# Refining a minibinder against an FHA domain-containing protein

The starting design was a 78-residue minibinder with three helices and a short strand, set against an FHA domain-containing protein from Chloroflexota. Every structure and every verdict on binding came from computation, not measurement.

Target sequence: MTSEPRQRQTSLLGKPAAEIPEPNLHPSLTNPHLEPAPRYLLLQFGGPGKTVTTLSFEVKEKTLVGRSDVVANFMPDLDLTPFGGQIAGVSRKHANIIKREDGLYIEDLGSTNGSSLNQTPIEPDQLYPLRDGDEIELGRLKIVMRFVNDPR

Starting binder sequence: QKAEEFFKKMMKAFFKKFEKDLSEEEREEYKEAFKEYYEKFQKKSKVHISAAPDYDYSLTLDDMKDVLKKYIEVKKKQ

Backbone model:
Amino acid sequence: MTSEPRQRQTSLLGKPAAEIPEPNLHPSLTNPHLEPAPRYLLLQFGGPGKTVTTLSFEVKEKTLVGRSDVVANFMPDLDLTPFGGQIAGVSRKHANIIKREDGLYIEDLGSTNGSSLNQTPIEPDQLYPLRDGDEIELGRLKIVMRFVNDPR
Amino acid sequence: QKAEEFFKKMMKAFFKKFEKDLSEEEREEYKEAFKEYYEKFQKKSKVHISAAPDYDYSLTLDDMKDVLKKYIEVKKKQ
Repeated sequence: MTSEPRQRQTSLLGKPAAEIPEPNLHPSLTNPHLEPAPRYLLLQFGGPGKTVTTLSFEVKEKTLVGRSDVVANFMPDLDLTPFGGQIAGVSRKHANIIKREDGLYIEDLGSTNGSSLNQTPIEPDQLYPLRDGDEIELGRLKIVMRFVNDPR
Repeated sequence: QKAEEFFKKMMKAFFKKFEKDLSEEEREEYKEAFKEYYEKFQKKSKVHISAAPDYDYSLTLDDMKDVLKKYIEVKKKQ
């Protein structure tokens, strides 16, 4: 019987695993109640006792959330400037919303004023699972997220 | 379409707040900058916006003025 070590396979596959690093999943949020990623994400702006303004979009693999910077010729995929992002302290590249096979996630990108998920500060560069009805706070801008499968 | 309605109402609120401080030339410059910002926003985001009738645009108007002023300044340097 001849068995060979698989040492040769590590360099010859043509698609090194190092180019696609594993996501940084926050350990305290490995709770088994992950929800499937929705087709559409609806963002609700406004607080209790106020009429809600909403924005919805089709969920993509990665959505960069932030505010625009015209001098740098920069606009994120989801620009919160029209919703008070700059006065609320939202960074140009504030957070990613990331779709994976097991659900939807948020990642703070080292924003100046940070992010919170359900009033709990989140660590930068860590993936936190999102659920229907979650509240995120980017700087001082509070957004309630709803998972929907049609744009309504 | 709903996004267009949102930005049209924001533009109306913007000029209501700032029109006394703007020359006729500046008003046209801001109007063009609004259109350019909206077109880029819509192309990039492809979002649907449903604004409440009493949504308070006042908190964002200073941000928008800053953004649109920079659009105008960049355009003039060309």

The binder's strand paired with a target strand through backbone hydrogen bonds to target Thr54 and Ser56. Its first helix covered target Pro82 and Phe83, its second lay along target Met75 and Asp79, and its third reached target Val70, Val71 and Gln86. Each design below made replacements in the baseline, the best binder up to that point.

## Design 1: F41Y and Y55F

Binder Phe41, in the second helix, touched target Met75, Asp79 and Pro82, while the binder's loop residue Tyr55 rested on target Thr53. Per the model, the pair probably left recognition intact, and the starting design remained the baseline. Tyr41 exchanged the Met75 contact for a hydrogen bond to the Asp79 backbone, and Phe55 still met Thr53. Keeping both rings probably preserved most of the packing.

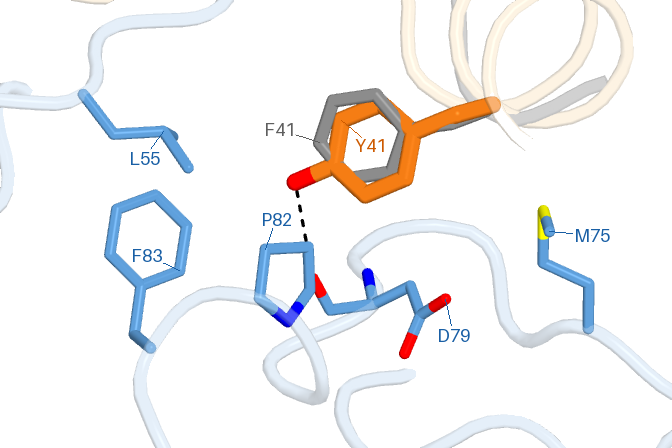
F41Y near target Met75, Asp79 and Pro82, with the old side chain gray, the new one orange and target residues blue. Dashes in these pictures mark polar contacts in a single prediction; only those that persist from model to model count as bonds in the text.

## Design 2: V47S and A51Y

Binder Val47, just before the strand, lay against target Leu55, and binder Ala51, within it, grazed target Thr53. Benchmarked against the baseline, the variant ranked lower for predicted binding. Ser47 still reached Leu55, while Tyr51 gained little from its bulk. A polar hydroxyl may have been a poor partner for leucine.

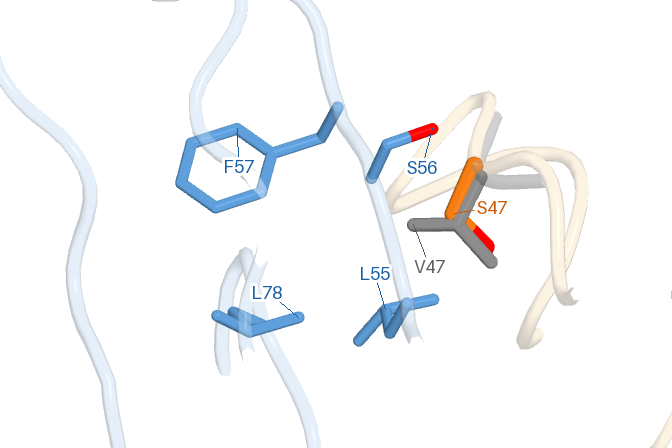
V47S beside target Leu55, Phe57 and Leu78.

## Design 3: S50F and Y71F

Binder Ser50 paired backbone to backbone with target Thr54, and binder Tyr71, in the third helix, touched target Val70. With both replacements included, the binder was predicted to fall far short of the baseline. Both contacts survived, and Phe50 reached target Arg152, but binder Lys44 lost its salt bridge to target Asp77, and some packing on target Pro82 and Thr51 disappeared. The binder may have shifted as a whole.

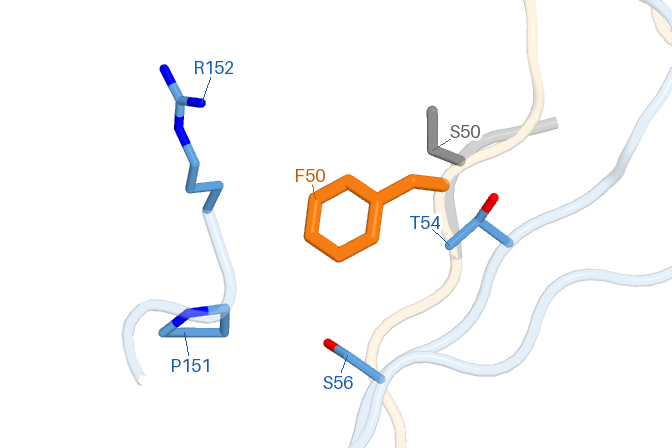
S50F with target Thr54, Ser56 and Arg152.

## Design 4: I49L and D66Y

The binder's strand residue Ile49 touched target Phe83, and its third-helix Asp66 hydrogen-bonded to target Gln86. As modelled, this variant may well have bound less tightly than the baseline. Leu49 reached both target Leu55 and Phe83, while Tyr66 merely leaned on Gln86. The lost hydrogen bond, or leucine's weaker preference for strands, could have outweighed the added packing.

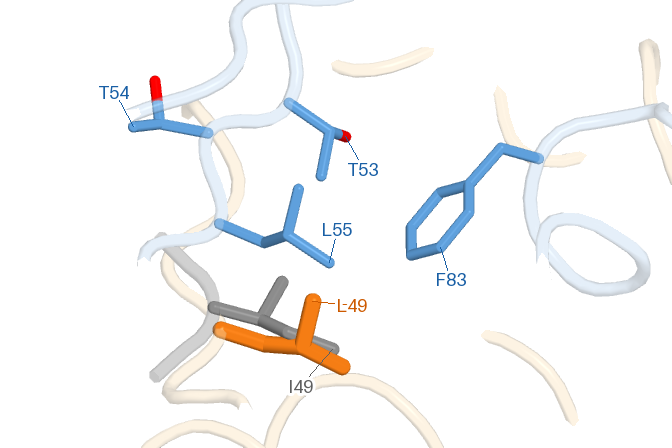
I49L near target Leu55 and Phe83.

## Design 5: A51L and D66L

Binder Ala51 had only skimmed target Thr53, whereas binder Asp66 had a hydrogen bond to target Gln86. When binding was computed, the replacements hurt it. Leu51 brushed target Val52 and Thr53, and Leu66 found no lasting partner. A polar interaction had apparently been surrendered without any useful burial in return.

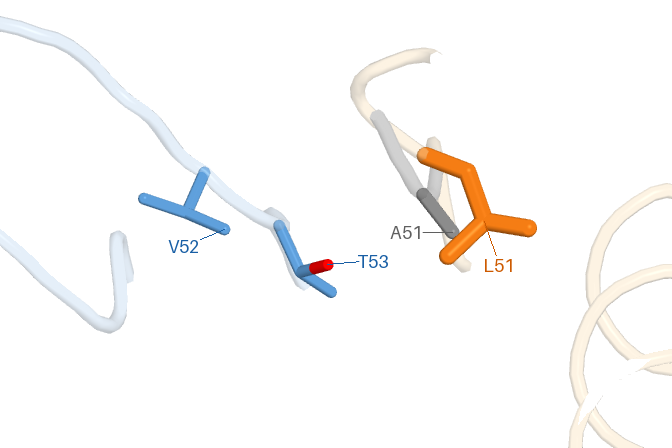
A51L beside target Val52 and Thr53.

## Design 6: Y37L and V47M

Binder Tyr37, in the second helix, touched target Met75 and Pro82 and hydrogen-bonded to target Asp79. Binder Val47 met target Leu55. Per the model, the pair probably impaired recognition. Met47 extended to target Leu78, but Leu37 kept none of the tyrosine's contacts, plausibly because it lacked both the reach and the hydroxyl.

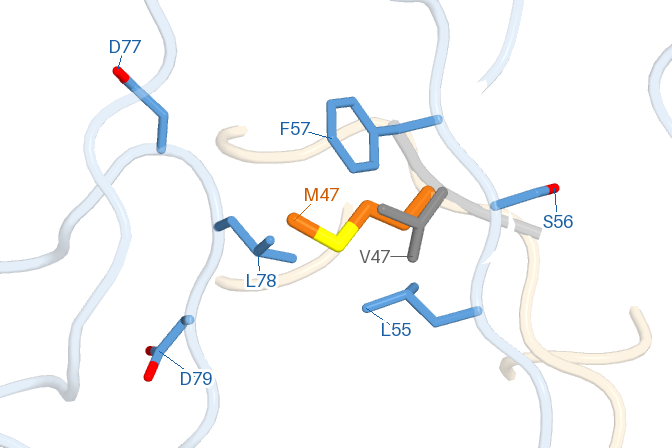
V47M among target Leu55, Phe57 and Leu78.

## Design 7: F6V and D66Y

Binder Phe6, in the first helix, lay against target Phe83, and binder Asp66 bonded to target Gln86. Against the baseline, the variant ranked far lower for predicted binding. Val6 made no consistent contact, binder Met10 left target Pro82, and Tyr66 again traded its hydrogen bond for packing. Valine was probably too short to stand in for the ring, although its effect was not isolated.

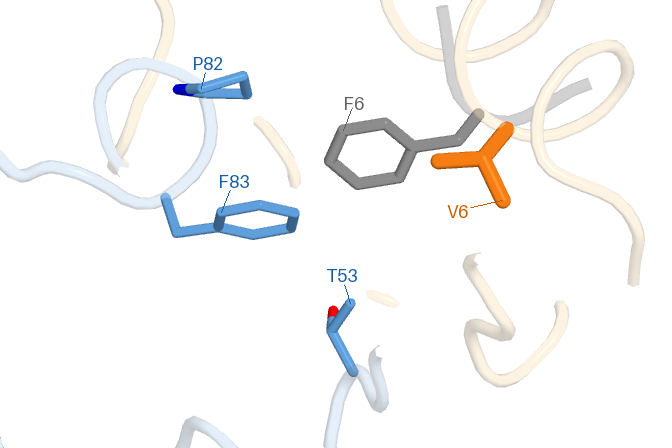
F6V with target Thr53, Pro82 and Phe83.

## Design 8: I49S and S50K

In the binder's strand, Ile49 touched target Phe83 and Ser50 paired with target Thr54. Carrying these replacements, the binder was expected to underperform the baseline by a wide margin. It could not be placed reliably, so no contacts explained the result. Removing a hydrophobic, strand-favoring side chain was one possible cause.

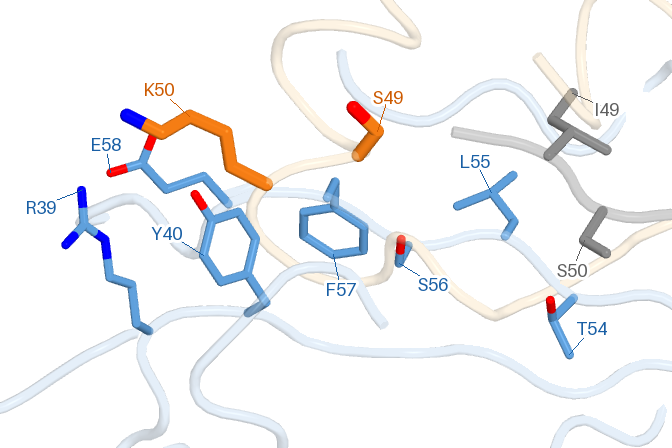
I49S and S50K laid onto the earlier design's pose, near target Thr54, Leu55 and Ser56.

## Design 9: I49Y and L59M

Binder Ile49 met target Phe83, while binder Leu59, in the third helix, had no regular partner on the target. The prediction was that this variant bound less tightly than the baseline. Tyr49 touched target Leu55 and Phe83, and Met59 grazed target Phe83, Gly84 and Ile87. Binder Lys70 slipped off target Val70, but the new contacts did not explain the decline.

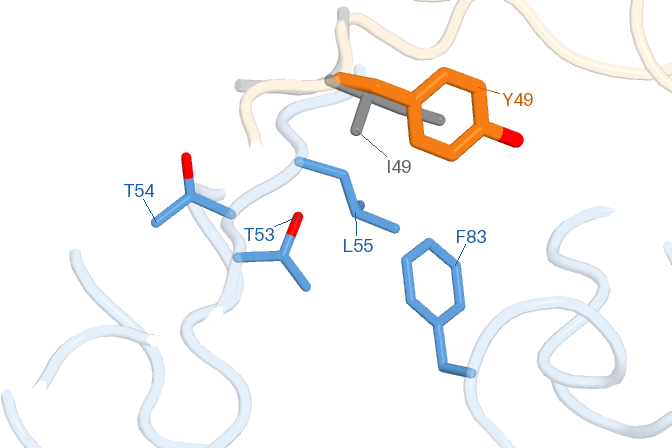
I49Y near target Leu55 and Phe83.

## Design 10: F6Q and M10I

Binder Phe6 and Met10, a turn apart in the first helix, covered target Phe83 and Pro82 respectively. On evaluation, the replacements greatly hurt predicted binding. No dependable arrangement of the complex emerged. Polar glutamine and shorter, branched isoleucine may have made a poor cover for this nonpolar patch.

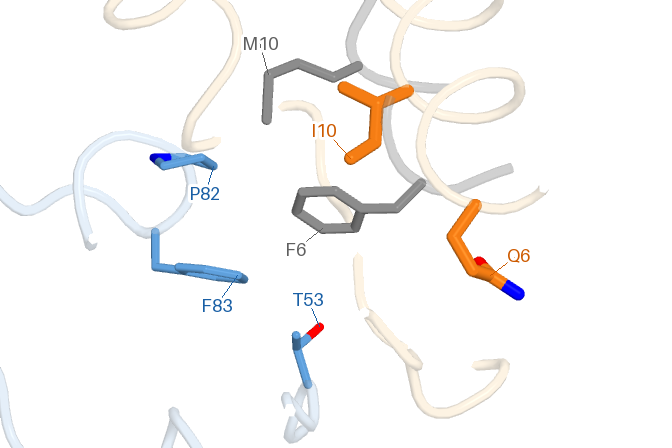
F6Q and M10I with target Thr53, Pro82 and Phe83.

## Design 11: K40Y and F41E

Binder Lys40 hydrogen-bonded to target Asn73 and touched target Met75, while its neighbor Phe41 met target Met75, Asp79 and Pro82. Per the model, the pair probably impaired recognition severely. The binder's position became uncertain. Glutamate would have put a negative charge beside Asp79, making repulsion plausible, though Tyr40 could also have contributed.

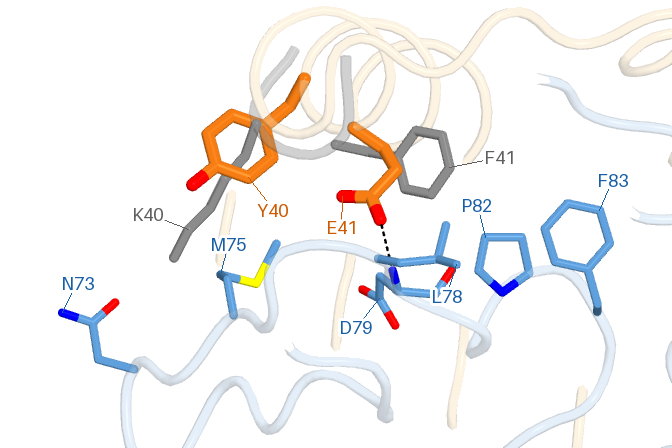
F41E and K40Y with target Asn73, Met75, Asp79 and Pro82.

## Design 12: I49S and K70A

Binder Ile49 rested on target Phe83, and binder Lys70, in the third helix, lay across target Val70 and Val71. Compared with the baseline, the variant ranked far lower for computed binding. Ser49 hydrogen-bonded to the backbone of target Thr54, and Ala70 scarcely reached Val71. The new bond apparently could not repay the loss of nonpolar contact at both sites.

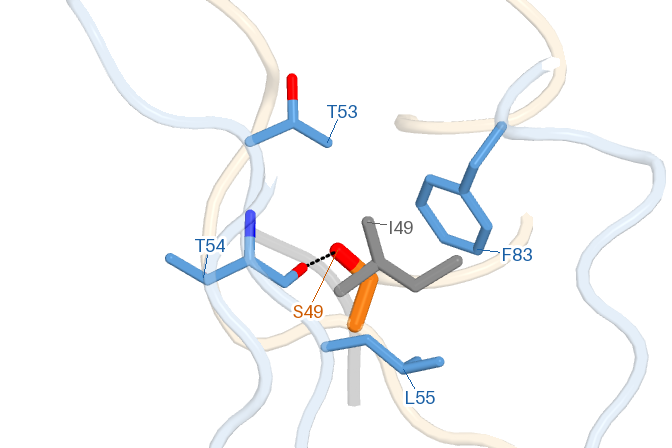
I49S near target Thr54, Leu55 and Phe83.

## Design 13: H48D and Y55F

The binder's strand residue His48 shared a backbone hydrogen bond with target Ser56, and binder Tyr55 touched target Thr53. With this pair included, the binder was predicted to underperform the baseline. Asp48 lost the backbone bond, whereas Phe55 kept its contact. Because Y55F had been tolerated in design 1, the likelier cause was aspartate, a poor strand former.

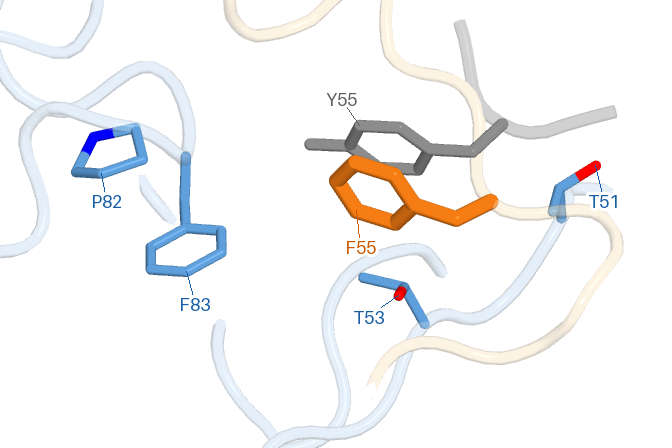
Y55F beside target Thr51 and Thr53.

## Design 14: S45N and L59I

Binder Ser45, in the loop after the second helix, only brushed target Asp77 and Leu78, and binder Leu59 had no lasting target contact. This variant was predicted to bind more tightly, and it replaced the starting design as the baseline. Asn45 hydrogen-bonded to the backbone of target Pro76, Leu78 and Asp79 and settled against Leu78, while Ile59 just grazed target Phe83, Gly84 and Ile87. An amide reaches farther than serine's hydroxyl and can both donate and accept hydrogen bonds, which probably suited this target loop, although neither replacement was tested alone.

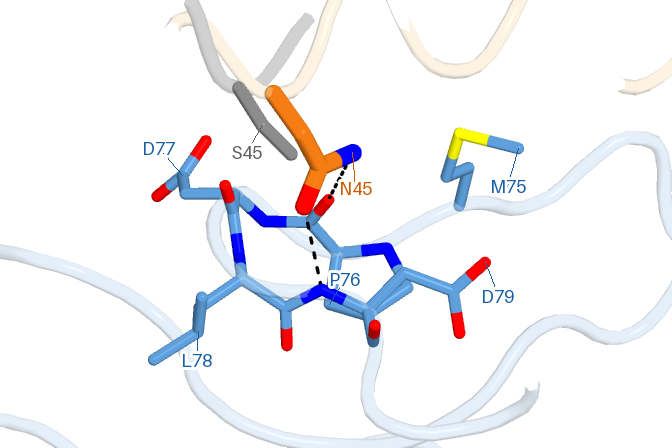
S45N along target Pro76, Asp77, Leu78 and Asp79.

## Design 15: T60G and V67L

In the new baseline's third helix, Thr60 touched target Pro82 and hydrogen-bonded to the backbone of target Thr81 and Pro82. Binder Val67 hardly reached target Val70 and Thr81. When binding was computed, the pair helped, and both joined S45N and L59I in the baseline. Leu67 now rested against Val70 and Thr81, while Gly60 kept only faint contacts. Elsewhere, binder Asn45 gained target Phe57, binder Phe41 left target Met75 and Pro82, and binder Lys44 traded its salt bridge for a bond to the Met75 backbone. Leucine may have filled a gap while glycine let the helix resettle.

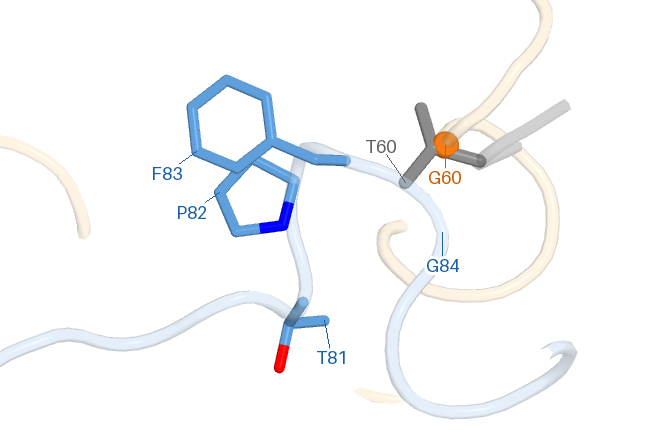
T60G beside target Thr81, Pro82 and Gly84.

## Design 16: F41W and D63S

Binder Phe41 now touched only target Asp79. Binder Asp63, in the third helix, met target Gly84, Gln86 and Ile87, hydrogen-bonding to the backbone of the latter two. Per the model, the replacements probably impaired recognition. Trp41 regained target Met75 and Pro82, but Ser63 lost Gln86. Aspartate may have better suited the start of this short target helix, where backbone amides welcome negative charge.

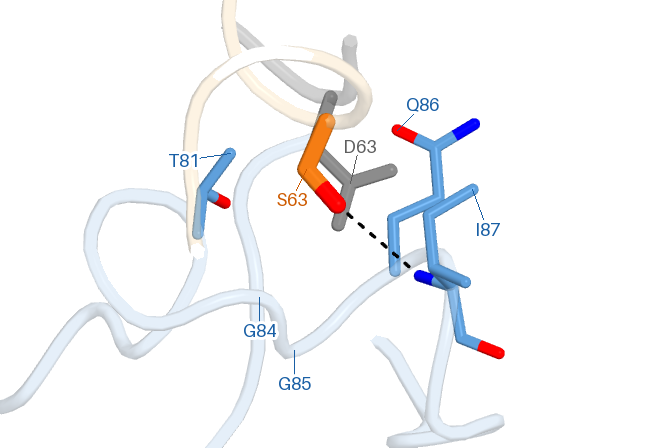
D63S near target Gly84, Gln86 and Ile87.

## Design 17: M10W and L67T

Binder Met10 lay on target Pro82, and binder Leu67 on target Val70 and Thr81. Benchmarked against the baseline, the variant ranked far lower for predicted binding. Both new side chains made only glancing contact. Tryptophan was perhaps too bulky to fit where flexible methionine had, and threonine too short and polar to replace leucine.

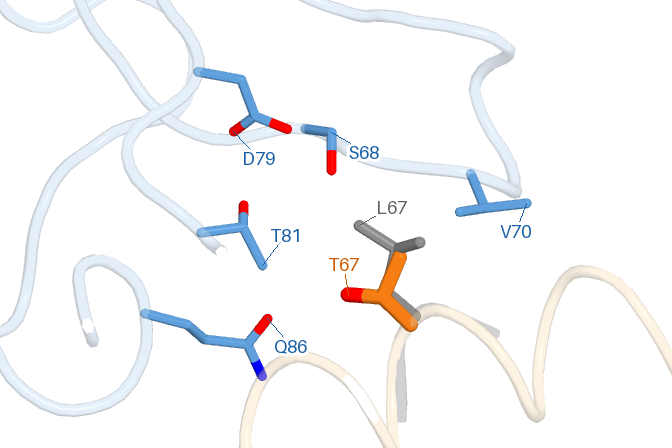
L67T with target Ser68, Val70 and Thr81.

## Design 18: D63S and D66S

Binder Asp63 bonded to the backbone of target Gln86 and Ile87, while binder Asp66 by now only skimmed Gln86. With both serines included, the binder was expected to underperform the baseline. Ser63 kept the backbone bonds and Ser66 hydrogen-bonded to Gln86, so the contacts offered no clear explanation. Lost negative charge may have mattered, as suggested for design 16.

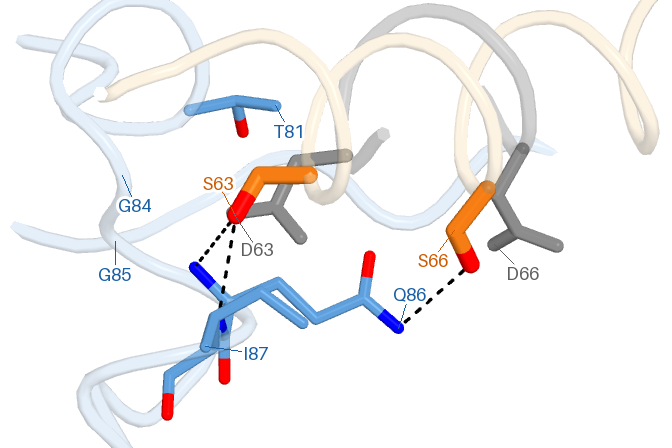
D63S and D66S near target Thr81, Gly84, Gln86 and Ile87.

## What the target wants from a binder

The best binder was design 15, which carried S45N, L59I, T60G and V67L. It ranked far above the start for predicted binding, and its interface was modelled with confidence.

Final binder sequence: QKAEEFFKKMMKAFFKKFEKDLSEEEREEYKEAFKEYYEKFQKKNKVHISAAPDYDYSIGLDDMKDLLKKYIEVKKKQ

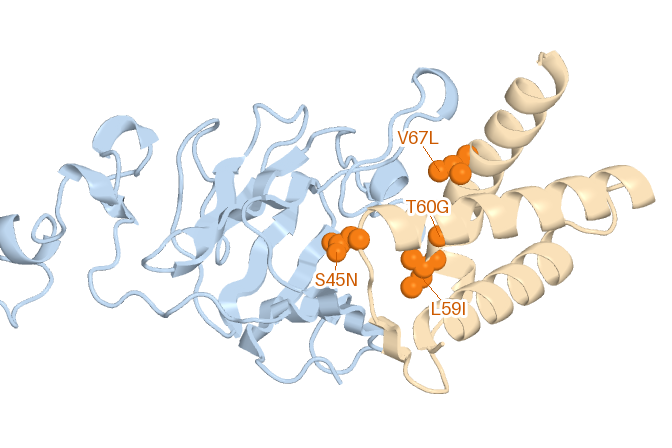
The whole final complex, with the target pale blue, the binder pale orange and side chains that differ from the start as orange spheres.

The predictions favored nonpolar cover for target Pro82 and Phe83, supplied by binder Phe6, Phe7, Met10 and Met64. They also favored strand pairing through binder His48 and Ser50, with the branched, hydrophobic Val47 and Ile49 against target Leu55. Around target Met75 and Asp79, they preferred tyrosine at binder position 37 and phenylalanine or tyrosine at 41. Asparagine at 45 accompanied a gain, although in the final model it rested on target Phe57 and its earlier backbone bonds were no longer evident. In the binder's third helix, the preferred combination placed Asp63 at the backbone of target Gln86 and Ile87, and the long side chains of binder Leu67 and Lys70 over target Val70.

Because replacements came in pairs, each individual role remained an inference. Still, the predictions argued against small or polar residues at binder positions 6, 49 and 67, against acids at 41 and 48, and against serine at 63. Extra bulk at binder positions 50 and 51 appeared only in poorer designs, and added contacts alone did not ensure better predicted binding.